The target is a helix-turn-helix transcriptional regulator from Enterococcus cecorum, possibly a single domain of it: MNGYQKLKELRESKGLSIEEMAKLLGRTPKTYKRIEDGITLITGYNFLKRIKENFPDFDMNELYKS

The starting binder is an antibody Fv, numbered sequentially along each chain: VH: EVQLQQSGAELVKAGASVKLSCPASGLTYSIYLIHWVKQRPEQGLEWIGRILITLGSIKFDPKFQGKATITADTSSNTAYLQLSSLTSEDTAVYYCARESNTSLAYWGQGTTLTVSS VL: DIQMTQSSSSFSVSLGDRVTITCKATEDIKNYQAWYQQKPGSAPRLLISGASKLETGVPSRFSGSGSGKDYTLSITSLQTEDVATYYCQQSRAFPLTFGGGTKLEIK

Backbone model:
């Protein structure tokens, strides 16, 4: 459940806007914001793959810590 | 370690344009948020803007609209700052810097631009 | 735009002093704040990120603190190599903005 907070922290640590992060991760800004706000679950192979590709130093296990 | 080797000093006549480069060489495929910062002689730091190289997406201070253009070449991982219609107010050192954790962690050596009449 | 104000443009200091430099934002920047050191002829160097995180390789005599609108850089036991200009910066909102700088000078 705290994965969306970690995703927000990742975005902010890189100085990225919602729009920029959405584009990197293959989502509309609206859908990405709902994911970051915890309204929509962090799921989907392509979404997770893009996080790993764009942020190779990020520990993907942080998305699942509670 | 990322090394930002900026282009060399420029002496340019007023009214001309100049294009400064900032190769952001590195061993990783991490995204690069490259910022440009201006510092006039004996003055403070002034943020111009930044570019996300992979998307060409730009944020900049509107005070530089019409003066500065920020571009990038993703194949060479290089950011560019173009300055147009140069005046004496553009005489400055121009730094590029790579963002890490919301802060400018890695700085180039700066490119000195001198605008002559 | 968020303005960053450093209250002093310069300090006269002695070696061994404890030096405190303050920076005030015009609105809450939620610790999206950094401190840079710059010596003549050199690029700025990041000292502190996120208001209080000491960057790798920065001596432990440097520290950052603050929250909201008010942020502080402290140097304990000032050394000769600490004579420089110090800039605060916010990264909460675009455009990013720097304070005007605070220059340390030896008495």
């Amino acid at each position: 459940m705290n994965g969306y907070q970690k995703l927000k922290e990742l975005r902010e640590s890189k100085g990225l806007s919602i729009e920029e992060m959405a584009k990197l991760l293959g989502r509309t800004p609206k859908t990405y914001k709902r994911i970051e706000d915890g309204i929509t679950l962090i799921t989907g192979y392509n979404f997770l793959k893009r996080i790993k590709e764009n942020f190779p130093d990020f520990d993907m296990n942080e998305l699942y810590k509670s | 370690e990322v090394q930002l080797q900026q282009s060399g000093a420029e002496l340019v006549k007023a009214g001309a344009s100049v294009k400064l480069s900032c190769p952001a060489s590195g061993l990783t495929y991490s995204i690069y948020l490259i910022h440009w910062v201006k510092q006039r002689p004996e003055q403070g730091l002034e943020w111009i803007g930044r570019i996300l190289i992979t998307l060409g997406s730009i944020k900049f201070d509107p005070k530089f609209q019409g003066k500065a253009t920020i571009t990038a070449d993703t194949s060479s991982n290089t950011a560019y700052l173009q300055l147009s219609s140069l005046t004496s107010e553009d005489t400055a050192v121009y730094y590029c810097a790579r963002e890490s954790n919301t802060s400018l962690a890695y700085w180039g050596q700066g490119t000195t631009l001198t605008v002559s009449s | 735009d968020i303005q960053m104000t450093q209250s002093s443009s310069s300090f006269s200091v002695s070696l061994g002093d404890r030096v405190t430099i303050t920076c005030k934002a015009t609105e809450d920047i939620k610790n999206y704040q950094a401190w840079y050191q710059q010596k003549p002829g050199s690029a700025p160097r990041l000292l502190i990120s996120g208001a209080s995180k000491l960057e790798t390789g920065v001596p432990s005599r440097f520290s950052g603190s603050g929250s909201g609108k008010d942020y502080t850089l402290s140097i304990t036991s000032l050394q000769t190599e600490d004579v420089a200009t110090y800039y605060c910066q916010q990264s909460r909102a675009f455009p990013l903005t720097f304070g005007g700088g605070t220059k340390l000078e030896i008495k």

The site spans the target's helical residues Lys6, Glu9, Leu10, Glu12, Ser13, Lys14, Glu20, Lys23, Leu24, Glu53 and Asn54, and loop residues Met1, Gly15, Leu16 and Phe55 to Asp57. Binder residues are marked VH or VL; unmarked ones are the target's. At the start, VH Tyr29, VH Ile31 and VH Leu33 of CDR-H1 rest on Pro56, Asn54/Phe55 and Lys14 respectively. In CDR-H2, VH Leu52 and VH Leu55 meet Leu24, and VH Ser57 hydrogen-bonds to Glu20.

All structures and binding effects here are computed, not measured in a laboratory. Each mutant is built on the current lead, initially the starting binder, and compared with it.

Is VH Ser30His beneficial, detrimental or neutral? Neutral, by prediction. The CDR-H1 serine only grazes Asn54 and Pro56, and histidine finds no lasting partner, so little seems lost or gained. The edit is dropped.

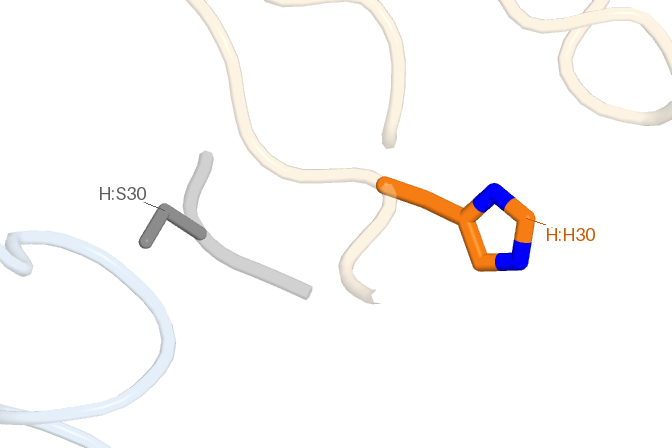
VH Ser30His, with the old binder overlaid on the new pose and no target residue near enough to draw; close-ups show old side chains gray, new ones orange and target residues blue. Here and below, any dashes link polar atoms that lie close in one sampled model; the text counts only contacts that most of the models share.

Does VH Ile31Leu/Thr102Ser outperform the current lead at binding? No, they are predicted to perform alike. Leucine covers Asn54 and Phe55 as its isomer did, while VH residue 102 in CDR-H3 stays marginal, brushing Lys14 as well as Ser13. Neither edit is kept.

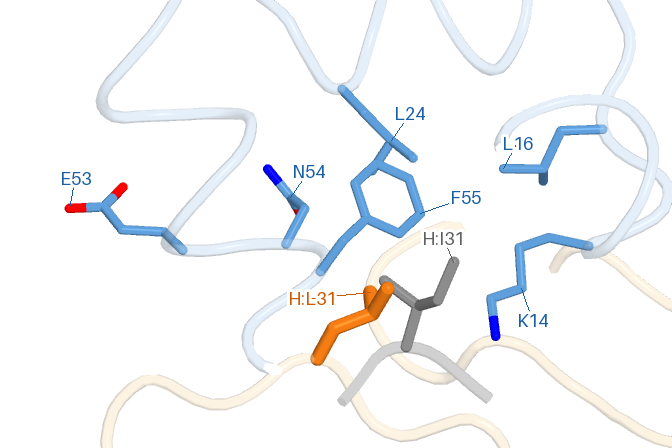
VH Ile31Leu near Leu24, Asn54 and Phe55.

How does VH Ser57Asn alter the interaction with the target? The predicted interaction is diminished, and the edit is discarded. Serine's short hydroxyl side chain bonds to Glu20, and a longer amide may not fit that geometry. The mutant cannot be placed reliably, so its contacts are unknown.

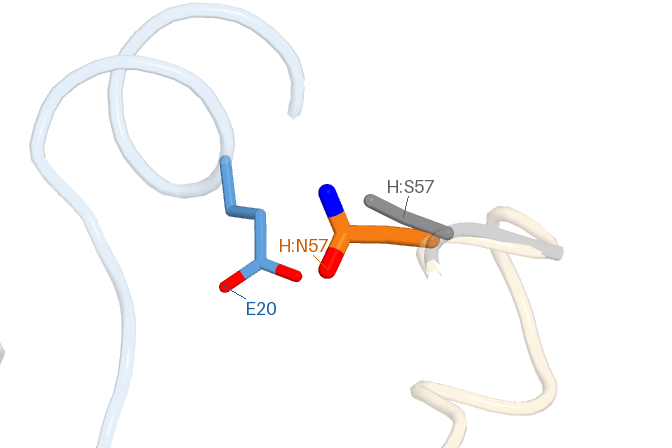
VH Ser57Asn beside Glu20, with the mutant overlaid on the earlier design's pose.

Does VH Ile31Val/Asn101Glu retain less affinity than the current lead? Yes, it is predicted to retain less, and is set aside. Valine trims the side chain lying on Asn54 and Phe55, while glutamate adds charge at a CDR-H3 position with no stable contact. With two edits and an uncertain pose, the cause remains open.

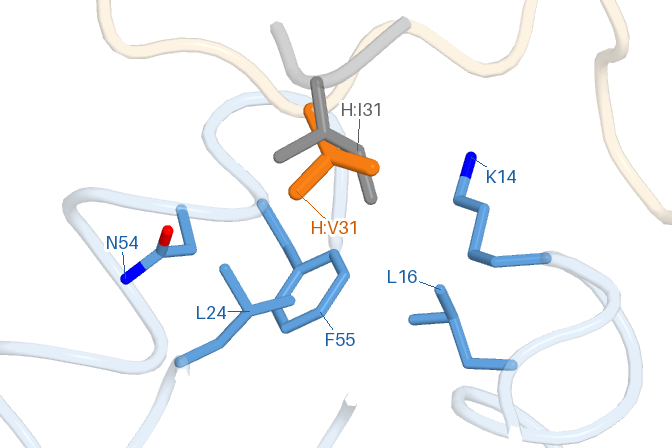
VH Ile31Val near Leu24, Asn54 and Phe55.

Should we worry that VH Leu55Glu/VL Tyr32Thr might wreck binding? Yes, binding is predicted to worsen, and no dependable pose emerges. VH Leu55 lies against Lys23 and Leu24, so glutamate may sacrifice nonpolar packing and bring a negative charge near Glu20. VL Tyr32 in CDR-L1 has no steady partner here, but its edit could contribute. Both are dropped.

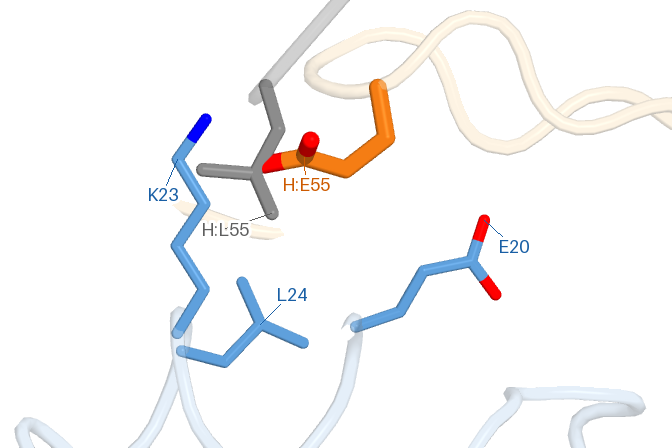
VH Leu55Glu near Glu20, Lys23 and Leu24.

Could VH Arg50Glu/Leu55Ser/Ser57Thr cost the binder some of its grip? Yes, the modelled grip loosens, and the current lead stays. These CDR-H2 edits reverse a charge beside Gly15, remove the leucine covering Lys23 and Leu24, and branch the side chain bonded to Glu20. Any could matter, and the pose is too uncertain to tell.

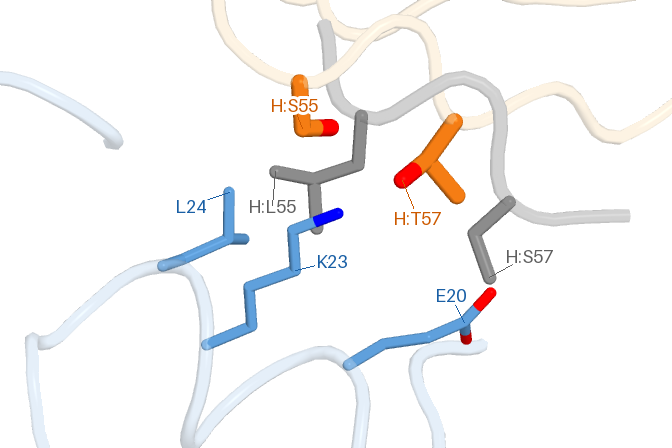
VH Leu55Ser/Ser57Thr near Glu20, Lys23 and Leu24.

Which label suits VH Ser30Gly/VL Phe94Leu: beneficial, detrimental or neutral? It is predicted to be beneficial, and becomes the current lead. Where serine skimmed Asn54 and Pro56, VH Gly30 forms a backbone-to-backbone hydrogen bond with Glu53, and VH Ile31 gains one with Asn54. Glycine's flexibility may let the loop settle closer.

In CDR-L3, VL Leu94 nestles against Gly15, which phenylalanine hardly reached. VL Lys30 also gains a salt bridge with Glu9, and VL Tyr32 now leans on that glutamate. Neither edit can take the credit alone.

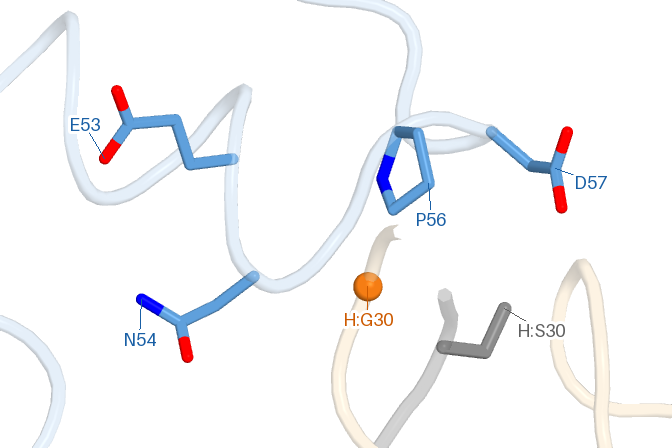
VH Ser30Gly near Glu53, Asn54, Pro56 and Asp57.

Does VL Ala93Leu outperform the current lead? Yes, by a large predicted margin, and it takes over as lead. The CDR-L3 alanine has no stable contact and leucine merely brushes Glu12, so the contacts do not explain a gain this big. The bulkier side chain might steady the loop.

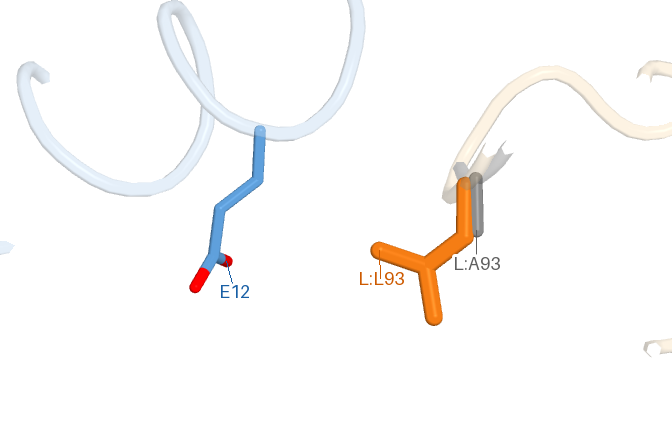
VL Ala93Leu beside Glu12.

What does VH Leu33Phe/Ile58Val/Thr102Asp do to the interaction? It leaves the predicted interaction about the same. VH Phe33 keeps leucine's contact with Lys14 and also reaches Leu16. VH Asp102 turns a glancing contact into a salt bridge with Lys14, while VH residue 58 stays out of contact. The cost of stripping water from charges may offset the new pairing. None of the edits is kept.

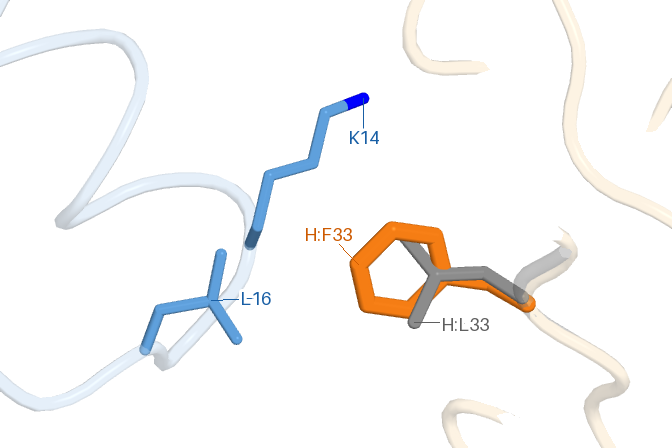
VH Leu33Phe near Lys14 and Leu16.

Does VH Ser100Thr/Asn101Gly/VL Lys30Arg hold less affinity than the current lead? No, it is predicted to hold more, and all three edits carry forward. VH Thr100 gives up serine's hydrogen bond to Asp57. VH Gly101 loses asparagine's packing on Asp57, but its backbone keeps the bond there and adds one to Lys14.

VL Arg30 preserves the Glu9 salt bridge and also lies against that residue, despite approaching the like-charged Lys6. A closer CDR-H3 backbone or arginine's broad, flat end could each explain the gain.

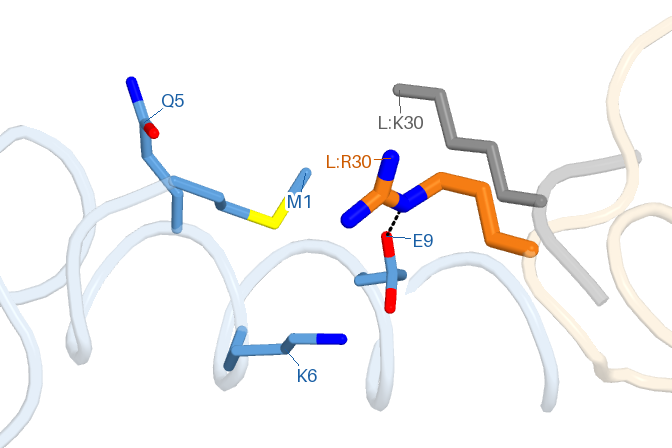
VL Lys30Arg near Met1, Gln5, Lys6 and Glu9.

Is there reason to fear VH Ile31Val/Leu33Phe? No, predicted binding hardly moves, and the current lead stays. Valine retains isoleucine's contacts with Leu24, Asn54 and Phe55. Phenylalanine again adds Leu16 to its Lys14 contact, while VL Arg92 stops packing against Glu9. Extra bulk at VH 33 brings no evident advantage.

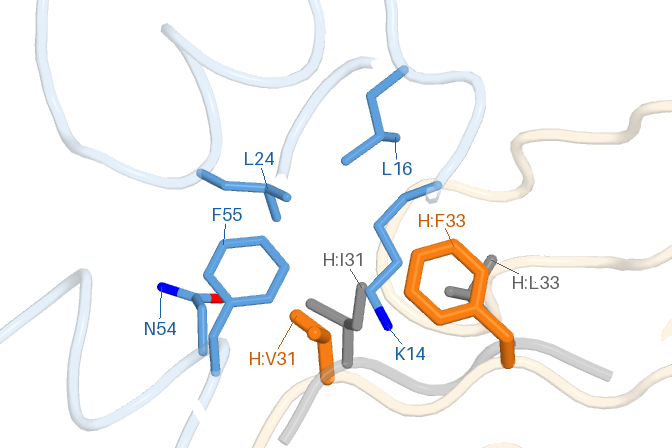
VH Ile31Val/Leu33Phe near Lys14, Leu16, Leu24, Asn54 and Phe55.

Could VL Tyr32Lys weaken the binder's hold? Yes, the predicted hold loosens, so tyrosine stays. It hydrogen-bonds to Glu9 and lays its ring across Glu9 and Ser13, whereas lysine makes no lasting contact despite its complementary charge. VL Arg30 and VL Arg92 also lose their packing on Glu9, suggesting that the ring helps organize this patch.

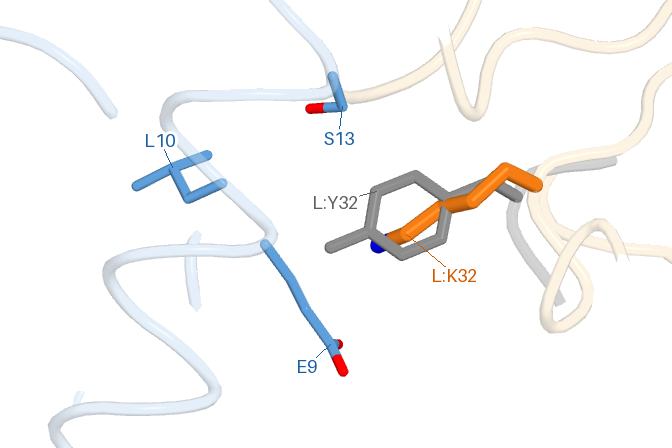
VL Tyr32Lys near Glu9, Leu10 and Ser13.

Is VH Ile31Val/Ser103Ala beneficial, detrimental or neutral? Neutral in the model, and not adopted. Valine preserves the packing and the backbone bond to Asn54. VH residue 103 in CDR-H3 has no steady target partner with or without its hydroxyl.

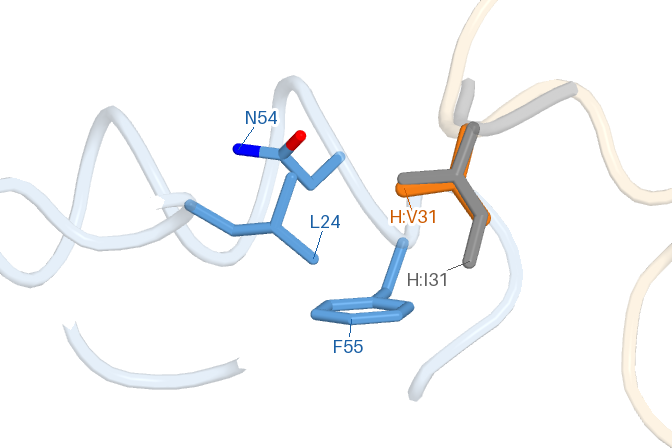
VH Ile31Val beside Leu24, Asn54 and Phe55.

Does VH Ile31Val/Ile53Thr outperform the current lead? No, their computed binding is alike, so the lead stands. Valine again fills isoleucine's role. VH residue 53 in CDR-H2 makes no stable target contact in either form, which probably explains why a polar replacement is tolerated.

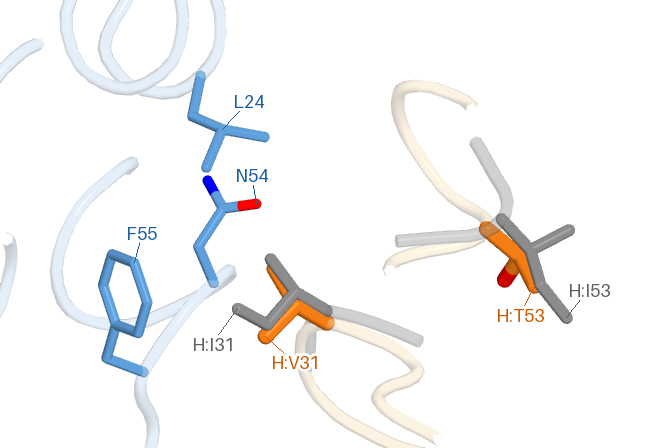
VH Ile31Val/Ile53Thr, with Leu24, Asn54 and Phe55 drawn.

How does VH Ile31Val alone alter the interaction? It leaves it essentially unaltered in prediction, and isoleucine stays. One carbon shorter, valine still touches Leu24, Asn54 and Phe55 and keeps the backbone bond. This hints that VH Asn101Glu drove the earlier pair's loss, although that mutant had a different parent.

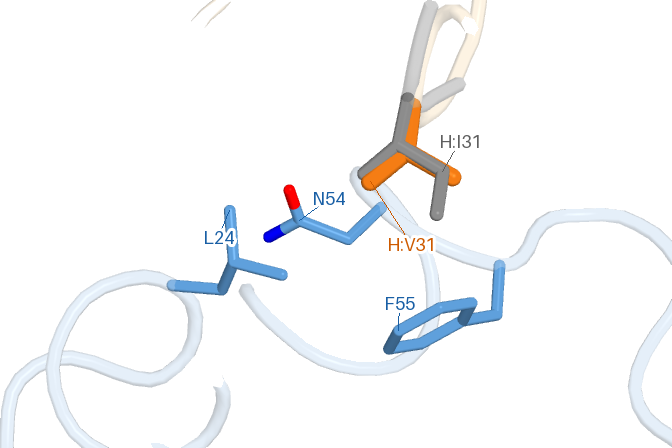
VH Ile31Val against Leu24, Asn54 and Phe55.

Does VH Ile31Gly/Gly101Thr retain less affinity than the current lead? Yes, less is predicted, and it is dropped. VH Gly31 still bonds to Asn54 through its backbone but loses the packing on Leu24, Asn54 and Phe55. VH Thr101 keeps the Lys14 bond, and both packs against and hydrogen-bonds to Asp57 and Phe58.

Elsewhere, VH Thr100 bonds to Asp57 and VL Leu94 reaches Lys14, while VL Arg92 loses its packing on Glu9. The uncovered nonpolar patch is a plausible cause, though neither edit is tested alone.

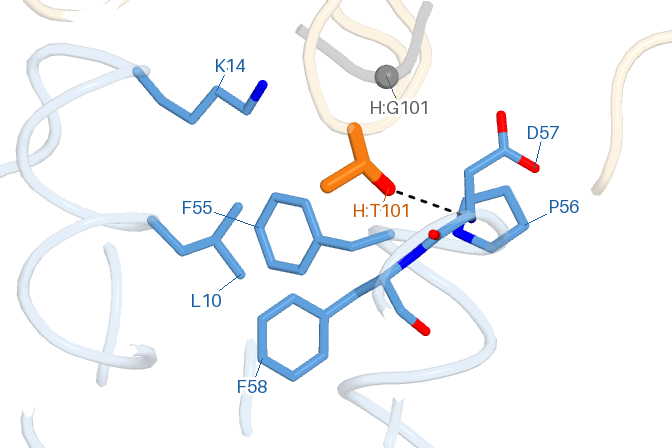
VH Gly101Thr near Lys14, Asp57 and Phe58.

Should VH Ile31Val/Thr54Ile worry us? Yes, binding is predicted to worsen, and the current lead stays. VH Ile54 grazes Leu24, where threonine had no steady contact, and VH Val31 now loses Leu24, Phe55 and the backbone bond to Asn54. VH Gly101 loses its Asp57 bond, though VH Thr100 gains one and VL Leu94 reaches Lys14. Since valine alone is neutral, the CDR-H2 isoleucine is the likely cause, perhaps by displacing CDR-H1.

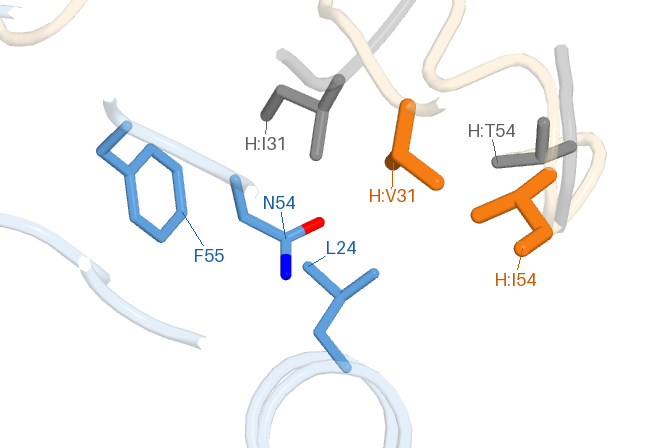
VH Ile31Val/Thr54Ile near Leu24, Asn54 and Phe55.

The best design overall carries VH Ser30Gly/Ser100Thr/Asn101Gly and VL Lys30Arg/Ala93Leu/Phe94Leu. It has a confidently modelled interface and is predicted to bind far better than the start: VH: EVQLQQSGAELVKAGASVKLSCPASGLTYGIYLIHWVKQRPEQGLEWIGRILITLGSIKFDPKFQGKATITADTSSNTAYLQLSSLTSEDTAVYYCARETGTSLAYWGQGTTLTVSS VL: DIQMTQSSSSFSVSLGDRVTITCKATEDIRNYQAWYQQKPGSAPRLLISGASKLETGVPSRFSGSGSGKDYTLSITSLQTEDVATYYCQQSRLLPLTFGGGTKLEIK

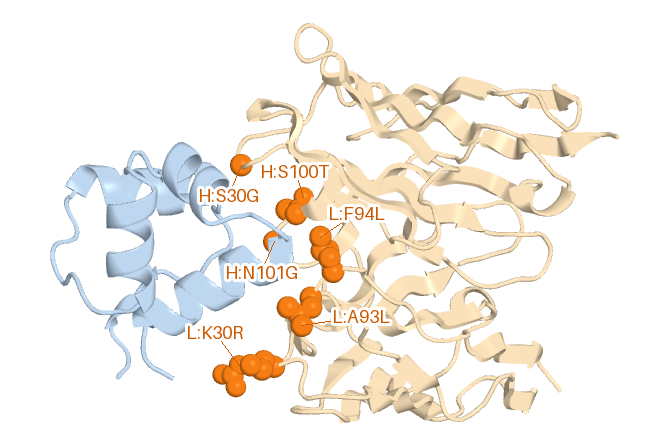
The final complex, with the target pale blue, the binder pale orange and side chains that differ from the start as orange spheres.

What does this target want from a binder? The predictions favor an aliphatic side chain at VH 31 over Leu24, Asn54 and Phe55, leucine at VH 55 against Lys23 and Leu24, and serine at VH 57 for Glu20. Lys14 is held by packing from VH Leu33, a salt bridge from VH Glu99 and a backbone bond from VH Arg50. Glycines at VH 30 and VH 101, each introduced alongside other edits, appear to suit close backbone contact.

On VL, the predictions favor Tyr32 and Arg30 of the binder around the target's Glu9, VL Arg92 paired with Glu12, and VL Leu94 over Gly15. VL Leu93 gives the largest predicted step despite little direct contact.

They argue against asparagine at VH 57, lysine at VL 32 and probably isoleucine at VH 54. With less certainty, because other edits came along, they also disfavor glycine at VH 31, polar replacements at VH 55 and glutamate at VH 101.